# Fitting a helical minibinder to a bacterial activating protein

How does a pair of helices grip a surface that mixes exposed hydrocarbon, bare backbone and charged side chains? Covering nonpolar groups is generally favorable, but each polar group stripped of water needs a new partner. That is the problem posed by a site of loops and strands on a bacterial anaerobic ribonucleoside-triphosphate reductase-activating protein.

Target sequence: MRINSIKYNNSHVDGPGIRTVLFMQGCNIHCKGCQNKSTWDINKGKEVSIDDLVNELKQKVFNKKITISGGEPLVQKDELVKLIDRLAEEGFDIALYTGHTRDEVPPEIITKLKYLKTGNFIQELKTTIKPFVGSENQIFKEVSKDETTK

Starting 68-residue minibinder: QHHRSYYERQFRELMEDLREIRKKIKKAIKRRHGHGHDHEDDDHELRELLKVYVNILRKLIRLLKQAQ

Predicted structure:
């Protein structure tokens, strides 16, 4: 899987608690005012095996709280599914940030998420008040057990 | 209510993180007092853990101000 960078144990606004943020490479949305443009080109970043990535995260993430973001994680959908499966097996609290809608997220990974943020960033709707989102149109939710049984 | 549920969840998560980071700092200090260690690697680890500790405290302070 291709990644841009990992911000360990120091996320201020990327979900509840202190979180590590994995920035996946590749984006097909290209939001106006994007602050992560280095993540757009899928041919950039670095290639890592999922096994090596999981082992690094297990070693370095002090509280097992991770947010998967980037450009657009769904650009690497099959690799994202494999990574989330492995992190769930290791007991991680997993948040996924996507510019797409909930319906576009593979249902098999929703059961393994603790939090899901959906919606693309819209500069005209920028907010500093609504928690865990950059713009008013975005939705951040804890994934409930009832939502996962269907 | 929405704001109180969010605040309580955030506070609980940060307090758990605080407990976890204090445990890791304690272990790192203990290793540093052990003889024969590479001081540069131990110092780096401890500095990184202390940075996380400070960030947790900053988030807790912000959360209390938002509760006002």
């Amino acid at each position: 899987m291709r990644i841009n960078s990992i911000k360990y144990n120091n996320s201020h606004v990327d979900g509840p608690g202190i979180r590590t943020v994995l920035f996946m490479q590749g984006c097909n949305i290209h939001c106006k005012g994007c602050q992560n443009k280095s993540t757009w080109d899928i041919n950039k970043g670095k290639e890592v095996s999922i096994d090596d990535l999981v082992n690094e995260l297990k070693q370095k993430v002090f509280n097992k709280k991770i947010t998967i973001s980037g450009g657009e994680p769904l650009v690497q959908k099959d690799e994202l599914v494999k990574l989330i499966d492995r992190l769930a097996e290791e007991g991680f609290d997993i948040a996924l940030y996507t510019g797409h809608t909930r319906d576009e997220v593979p249902p098999e990974i929703i059961t393994k998420l603790k939090y899901l943020k959906t919606g693309n960033f819209i500069q005209e709707l920028k907010t500093t008040i609504k928690p865990f989102v950059g713009s008013e149109n975005q939705i951040f939710k804890e994934v409930s057990k009832d939502e996962t049984t269907k | 209510q929405h704001h109180r549920s969010y605040y309580e969840r955030q506070f609980r998560e940060l307090m758990e993180d605080l407990r976890e980071i204090r445990k890791k700092i304690k272990k790192a200090i203990k290793r540093r007092h052990g003889h024969g260690h590479d001081h540069e690697d131990d110092d780096h680890e401890l500095r990184e853990l202390l940075k996380v500790y400070v960030n947790i405290l900053r988030k807790l302070i912000r959360l209390l101000k938002q509760a006002q």

All structures and effects here come from comparing computed models, with nothing measured. Mutations always refer to the binder, and each variant is built from, and judged against, the running best.

## 1. I21V

Binder I21, in helix 1, rests against target F62. Hypothetically, would I21V make binding worse or better?

Neither, the prediction says, so the starting design stays. Valine still reaches F62, suggesting that isoleucine's extra carbon is dispensable.

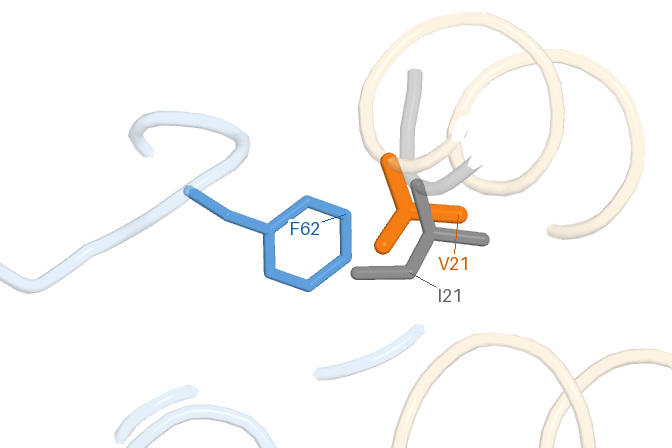
I21V beside target F62, with the old side chain gray, the new one orange and the target residue blue. The close-ups each come from a single predicted structure, whose polar contacts are dashed; the text follows the consensus of the predictions, so the two can differ.

## 2. Q10M + E20L + R62A

In helix 1, Q10 touches target P16 and F132 and hydrogen-bonds to the G17 backbone, while E20 meets target F62. Binder R62, in helix 2, has no steady partner. Would Q10M + E20L + R62A be a step backward?

No, in the model it is more like standing still, and the variant is set aside. M10 keeps only target F132, while L20 adds target N63. A loss and a gain may cancel.

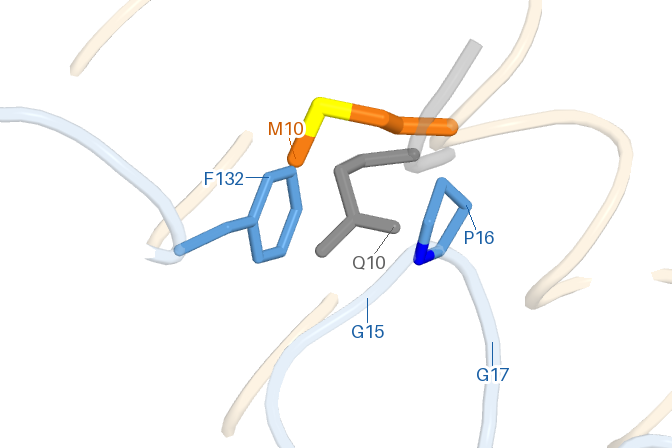
Q10M with target G15, P16, G17 and F132.

## 3. K27R

Binder K27, in helix 1, makes no lasting target contact. Would the K27R variant bind more weakly than the running best, or more strongly?

Probably neither; predicted binding is roughly equal, and lysine stays. Arginine preserves the charge and likewise finds no partner.

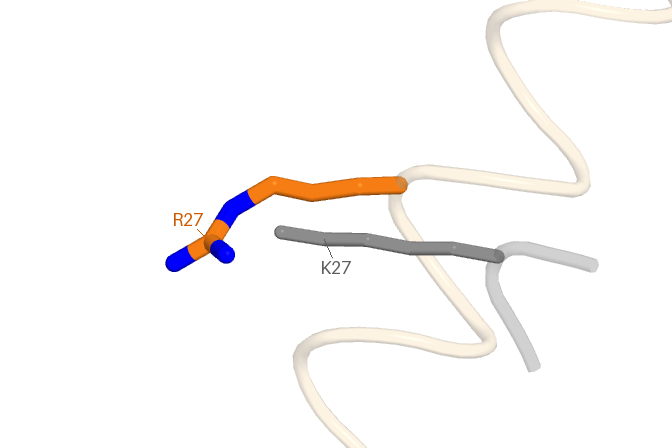
K27R, with no target residue near enough to draw.

## 4. V52M

Binder V52, in helix 2, lies against target N9 and F62. Is V52M bad news for binding?

No, the predicted news is neutral, and valine stays. Methionine meets the same residues, so its length seems to add little. Binder N55 loses its hydrogen bond to target N10 without evident cost.

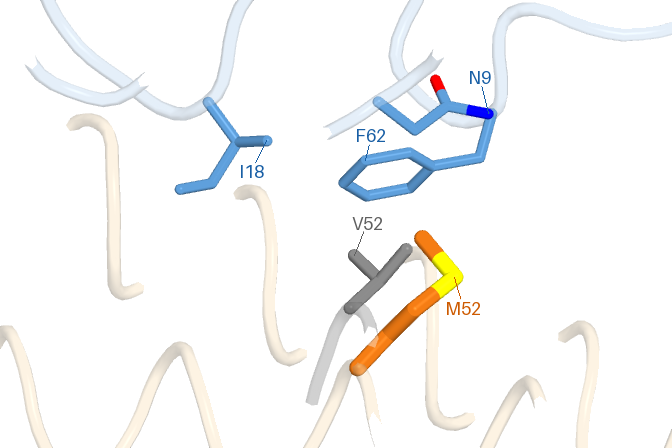
V52M with target N9, I18 and F62.

## 5. K59V

Binder K59, in helix 2, hydrogen-bonds to the target's G17 backbone and leans on I18. If we make K59V, do we lose affinity?

No, we gain a great deal of predicted affinity, and this variant becomes the running best. V59 settles against target H12, and binder Q10 gains a hydrogen bond to the H12 backbone, although binder N55 loses its bond to target N10. A compact nonpolar group plausibly fits this loop better than a long lysine whose charge is costly to strip of water.

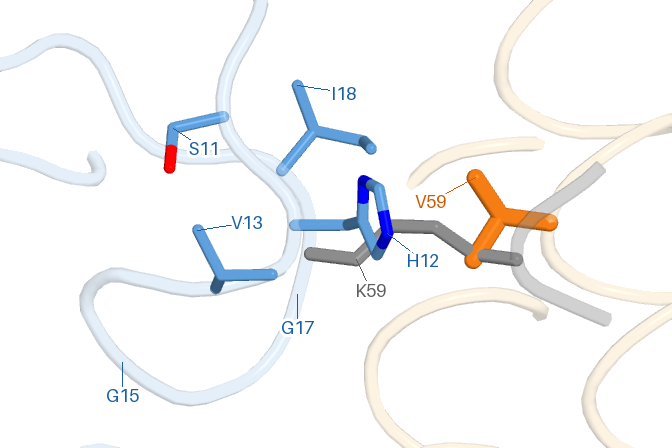
K59V with target residues including H12, G17 and I18.

## 6. E13K + E16R + I56L

In helix 1, E13 touches target P16 and forms salt bridges with K65 and K114, close to the target's acidic D93. Binder E16 also pairs with K65, and I56, in helix 2, contacts target I18 and F62. Would E13K + E16R + I56L make binding worse or better?

Far worse, by prediction, and the variant is dropped. The binder can no longer be placed reliably, so new contacts cannot be read. Two charge reversals facing target lysines suggest repulsion, though neither is tested alone.

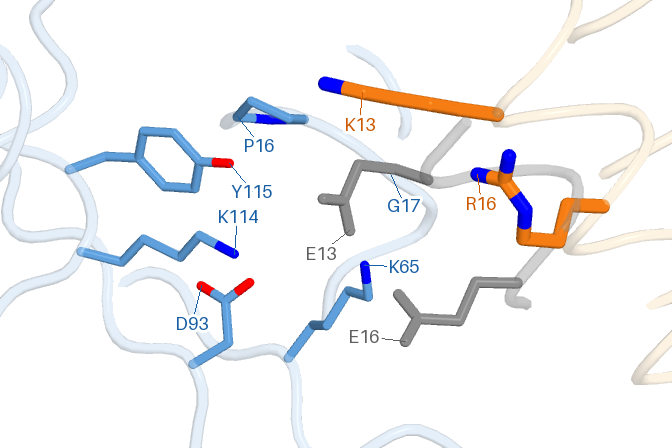
E13K + E16R with target residues including K65, D93 and K114.

## 7. Q10Y

Binder Q10 now hydrogen-bonds to the target backbone at H12 and G17 and touches P16. Would Q10Y be a step backward?

Yes, modelled binding worsens, so glutamine stays. Tyrosine trades those contacts for packing against target F132. Methionine gave up hydrogen bonding here without net harm in variant 2, so the cost may reflect the ring's bulk or the different accompanying mutations.

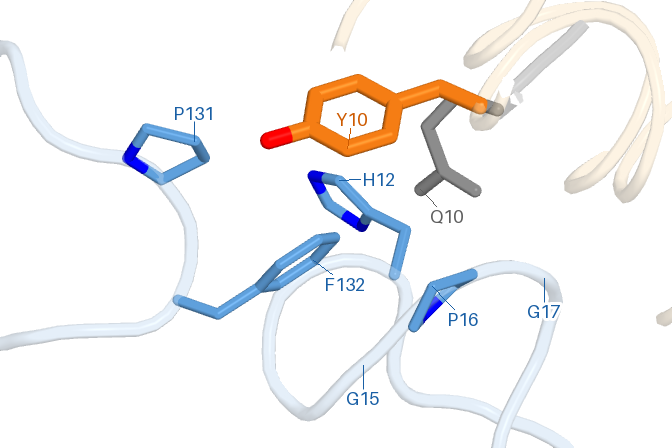
Q10Y with target residues including H12, P16, G17 and F132.

## 8. E13I + E20I + N55F

Binder E13 pairs with target K65 and K114 beside P16 and D93, and binder E20 contacts target F62. In helix 2, N55 only grazes target N10 and I18. Would the E13I + E20I + N55F variant bind more weakly or more strongly?

More strongly, the model predicts, and it becomes the running best. I13 keeps target P16, I20 covers target F62 and N63, and F55 lies across target N10, S11 and I18. Broader nonpolar packing and relief from D93 repulsion may outweigh the lost salt bridges and binder Q10's lost bond to H12. No single mutation can claim the gain.

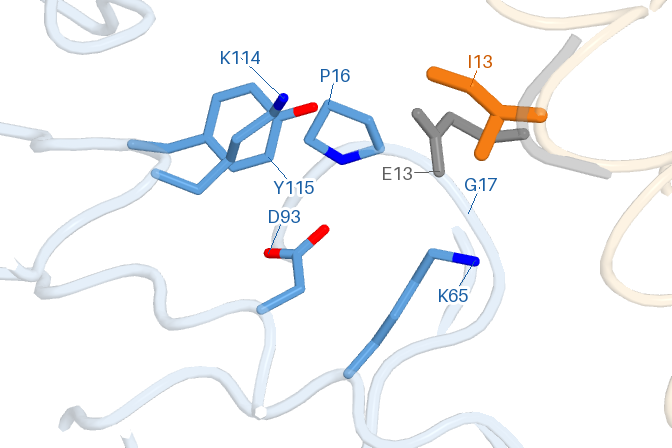
E13I with target residues including P16, K65, D93 and K114.

## 9. K24V

Binder K24, in helix 1, lies against target F62. Is K24V bad news for binding?

No, the computed effect is neutral, and lysine stays. The shorter valine hardly reaches F62, which suggests that this contact is peripheral.

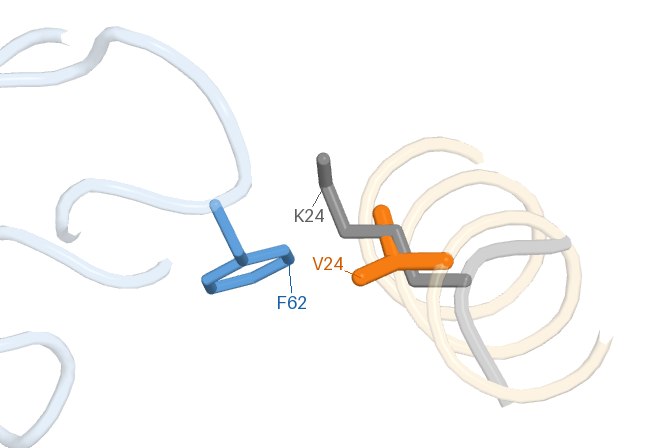
K24V with target F62.

## 10. D17Y

Binder D17, in helix 1, hydrogen-bonds to the target's I18 backbone and N63, forms a salt bridge with K65, and nestles against F62 and N63. If we make D17Y, do we lose affinity?

Yes, predicted affinity falls steeply, and aspartate stays. No trustworthy bound arrangement emerges. A large, neutral ring probably cannot fit where the small carboxylate sits or satisfy its polar partners.

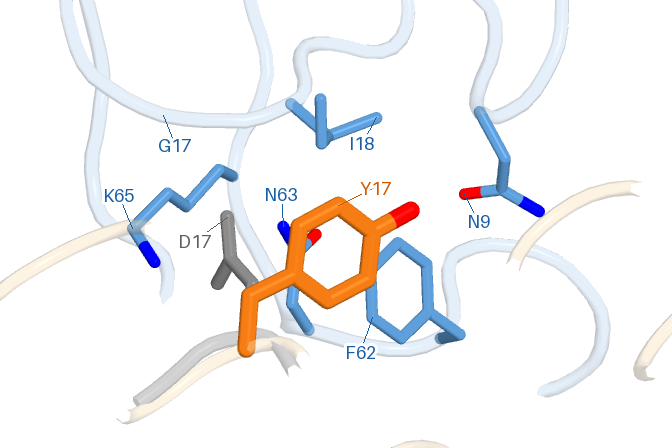
D17Y overlaid on the running best's pose, with target residues including I18, F62, N63 and K65.

## 11. Y6I + F55L + I56Q

Binder Y6, early in helix 1, touches target P131. F55 covers target N10, S11 and I18, and I56 meets target I18 and F62. Hypothetically, would Y6I + F55L + I56Q make binding worse or better?

Much worse in the prediction, so none is kept. I6 retains P131, but L55 only brushes N10, and Q56 loses F62 while placing a polar side chain against I18. Erosion of helix 2's hydrophobic face is a likely cause, though the blame cannot be divided.

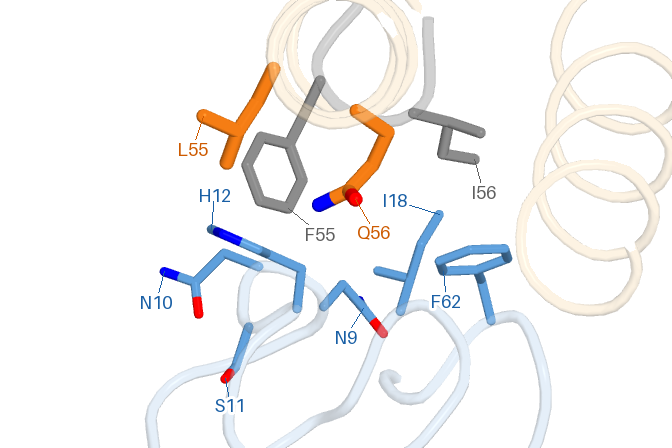
F55L + I56Q with target residues including N10, S11, I18 and F62.

## 12. I21V

Binder I21 still contacts target F62, now with isoleucine beside it at position 20. Would I21V be a step backward in this setting?

No, predicted binding stands still, and the running best is unchanged. Valine again holds F62, which apparently suffices even though binder V52 loses touch with target N9.

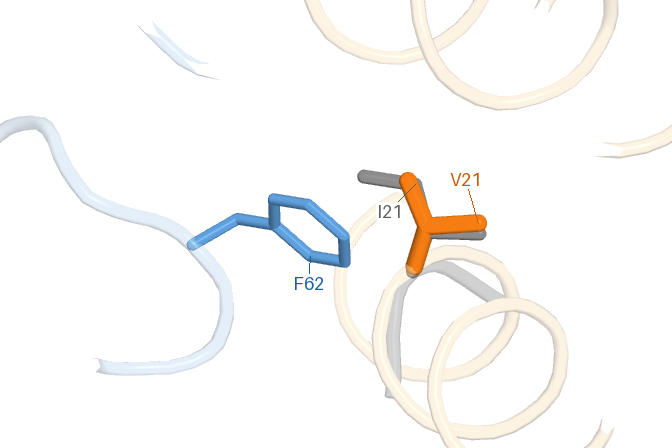
I21V with target F62.

## 13. I13L + V52I + F55L

Binder I13 meets target P16, V52 meets target N9 and F62, and F55 spans target N10, S11 and I18. Would the I13L + V52I + F55L variant bind more weakly or more strongly?

More weakly, according to the model, and it is discarded. L13 and I52 keep the same partners, while L55 loses S11. Leucine may cover this loop less well than a flat ring, consistent with variant 11, but the other shape changes could also contribute.

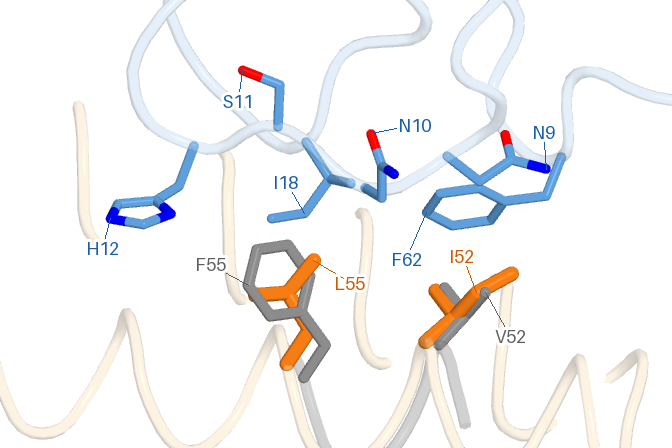
V52I + F55L with target residues including N9, N10, S11, I18 and F62.

## 14. H39Q

Binder H39, in helix 2, has no regular partner on the target. Is H39Q bad news for binding?

No, the forecast is neutral, and histidine stays. Glutamine also remains out of contact, which probably explains the indifference.

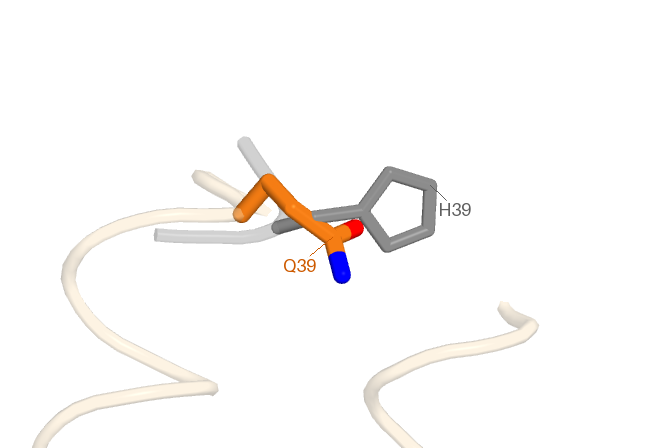
H39Q, with no target residue close enough to show.

## 15. K30R

Binder K30, in helix 1, sits outside the interface. If we make K30R, do we lose affinity?

No, computed affinity is kept, though with no gain the mutation is not adopted. One positive side chain replaces another without engaging the target.

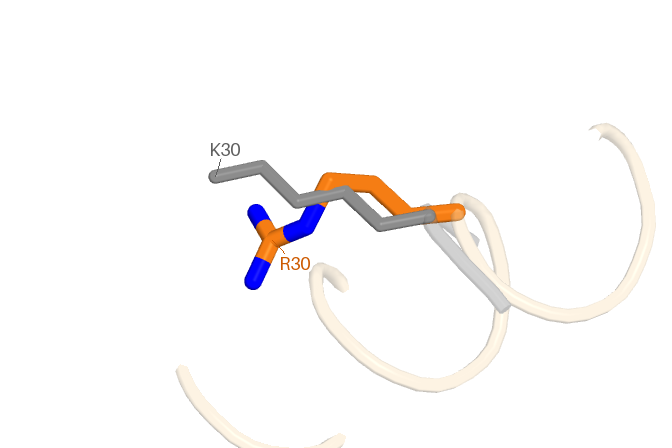
K30R, with no target residue within drawing range.

## 16. R9G + I13M + D17Q

Binder R9, in helix 1, forms a salt bridge with target E142 near the like-charged K114. I13 touches target P16, and D17 engages target I18, F62, N63 and K65. Would R9G + I13M + D17Q make binding worse or better?

Far worse, as modelled, and the variant is rejected. G9 contacts nothing, while M13 reaches target P16 and G17. Binder Q17 keeps a hydrogen bond to N63 but loses the K65 salt bridge and the I18 backbone bond. Those losses may matter, as may the missing E142 pairing and glycine's tendency to loosen helices.

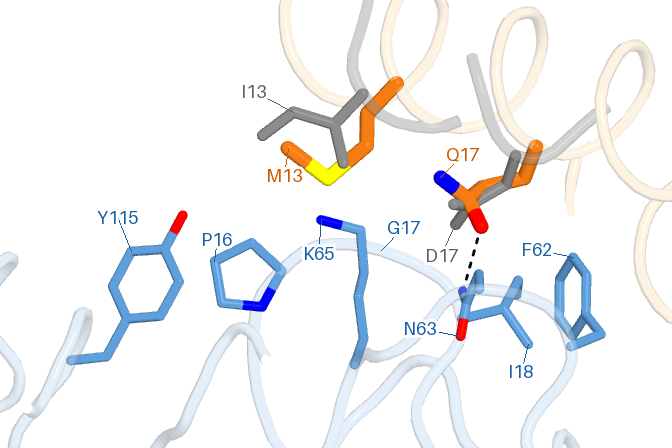
I13M + D17Q with target residues including P16, I18, N63 and K65.

## 17. I56L

Binder I56 sits against target I18 and F62. Would I56L be a step backward?

No, the prediction hardly moves, and isoleucine stays. Leucine gives up F62 but keeps a nonpolar contact with I18, which seems enough. This tolerance points toward the charge reversals as the trouble in variant 6.

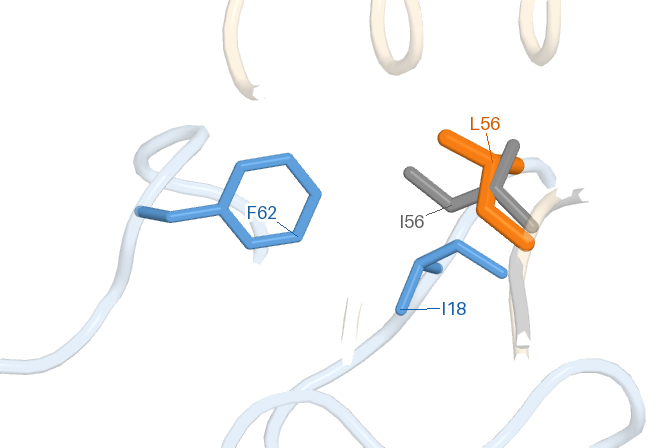
I56L with target I18 and F62.

## 18. E8K + I21V + E45Y

Binder E8, in helix 1, and E45, in helix 2, lack stable target contacts, while I21 touches target F62. Would the E8K + I21V + E45Y variant bind more weakly or more strongly?

Probably neither; expected binding is roughly equal, and the running best stands. V21 retains F62, and K8 and Y45 find no partners. Even a charge reversal appears harmless away from the interface.

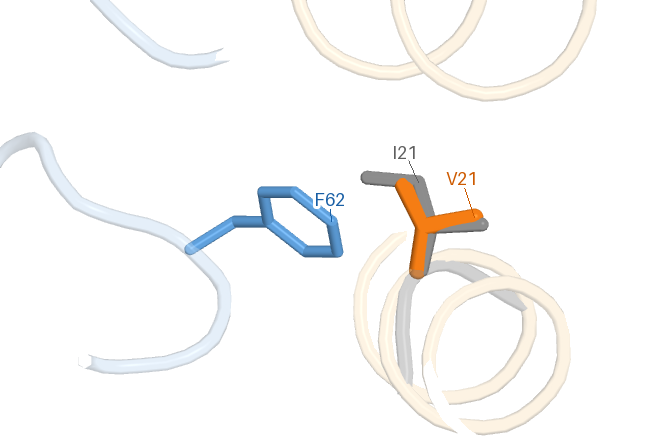
I21V next to target F62.

## What this target wants from a binder

The overall best is variant 8, carrying E13I + E20I + N55F + K59V. It is predicted to bind far better than the starting design, with a confidently modelled interface.

Final sequence: QHHRSYYERQFRILMEDLRIIRKKIKKAIKRRHGHGHDHEDDDHELRELLKVYVFILRVLIRLLKQAQ

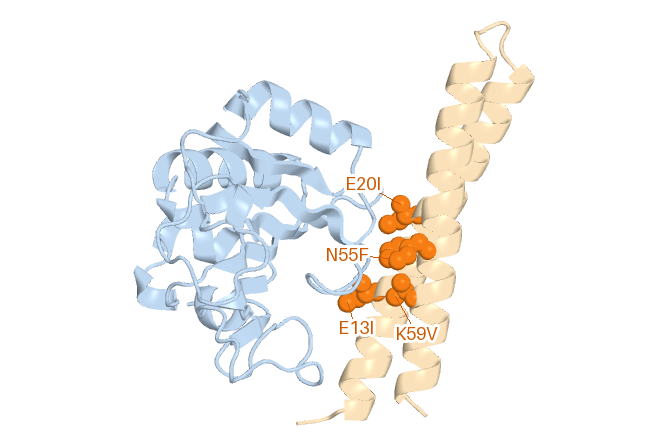
The final complex, with the target pale blue, the binder pale orange and side chains that differ from the start as orange spheres.

The predictions favor a polar anchor surrounded by nonpolar packing. The anchor is binder D17, whose short acidic side chain suits the target's K65, N63 and I18 backbone. Around it, binder I13 covers target P16, L14 meets target G17 and I18, and I20 and I21 lie against target F62. Binder R9 adds a salt bridge to target E142.

On helix 2, the models favor a compact hydrophobic residue at 59 against target H12, the only gain traced to a single mutation. They also appear to prefer an aromatic ring at 55 across target N10, S11 and I18, although that evidence, like the case for isoleucine at 13 and 20, comes from combined mutations. Binder positions 21, 52 and 56 tolerate modest nonpolar swaps.

The predictions argue against tyrosine at binder positions 10 and 17. Less directly, they warn against positive charges at 13 and 16, glycine at 9, leucine at 55, and glutamine at 17 or 56. The mutations away from the interface bring no predicted benefit.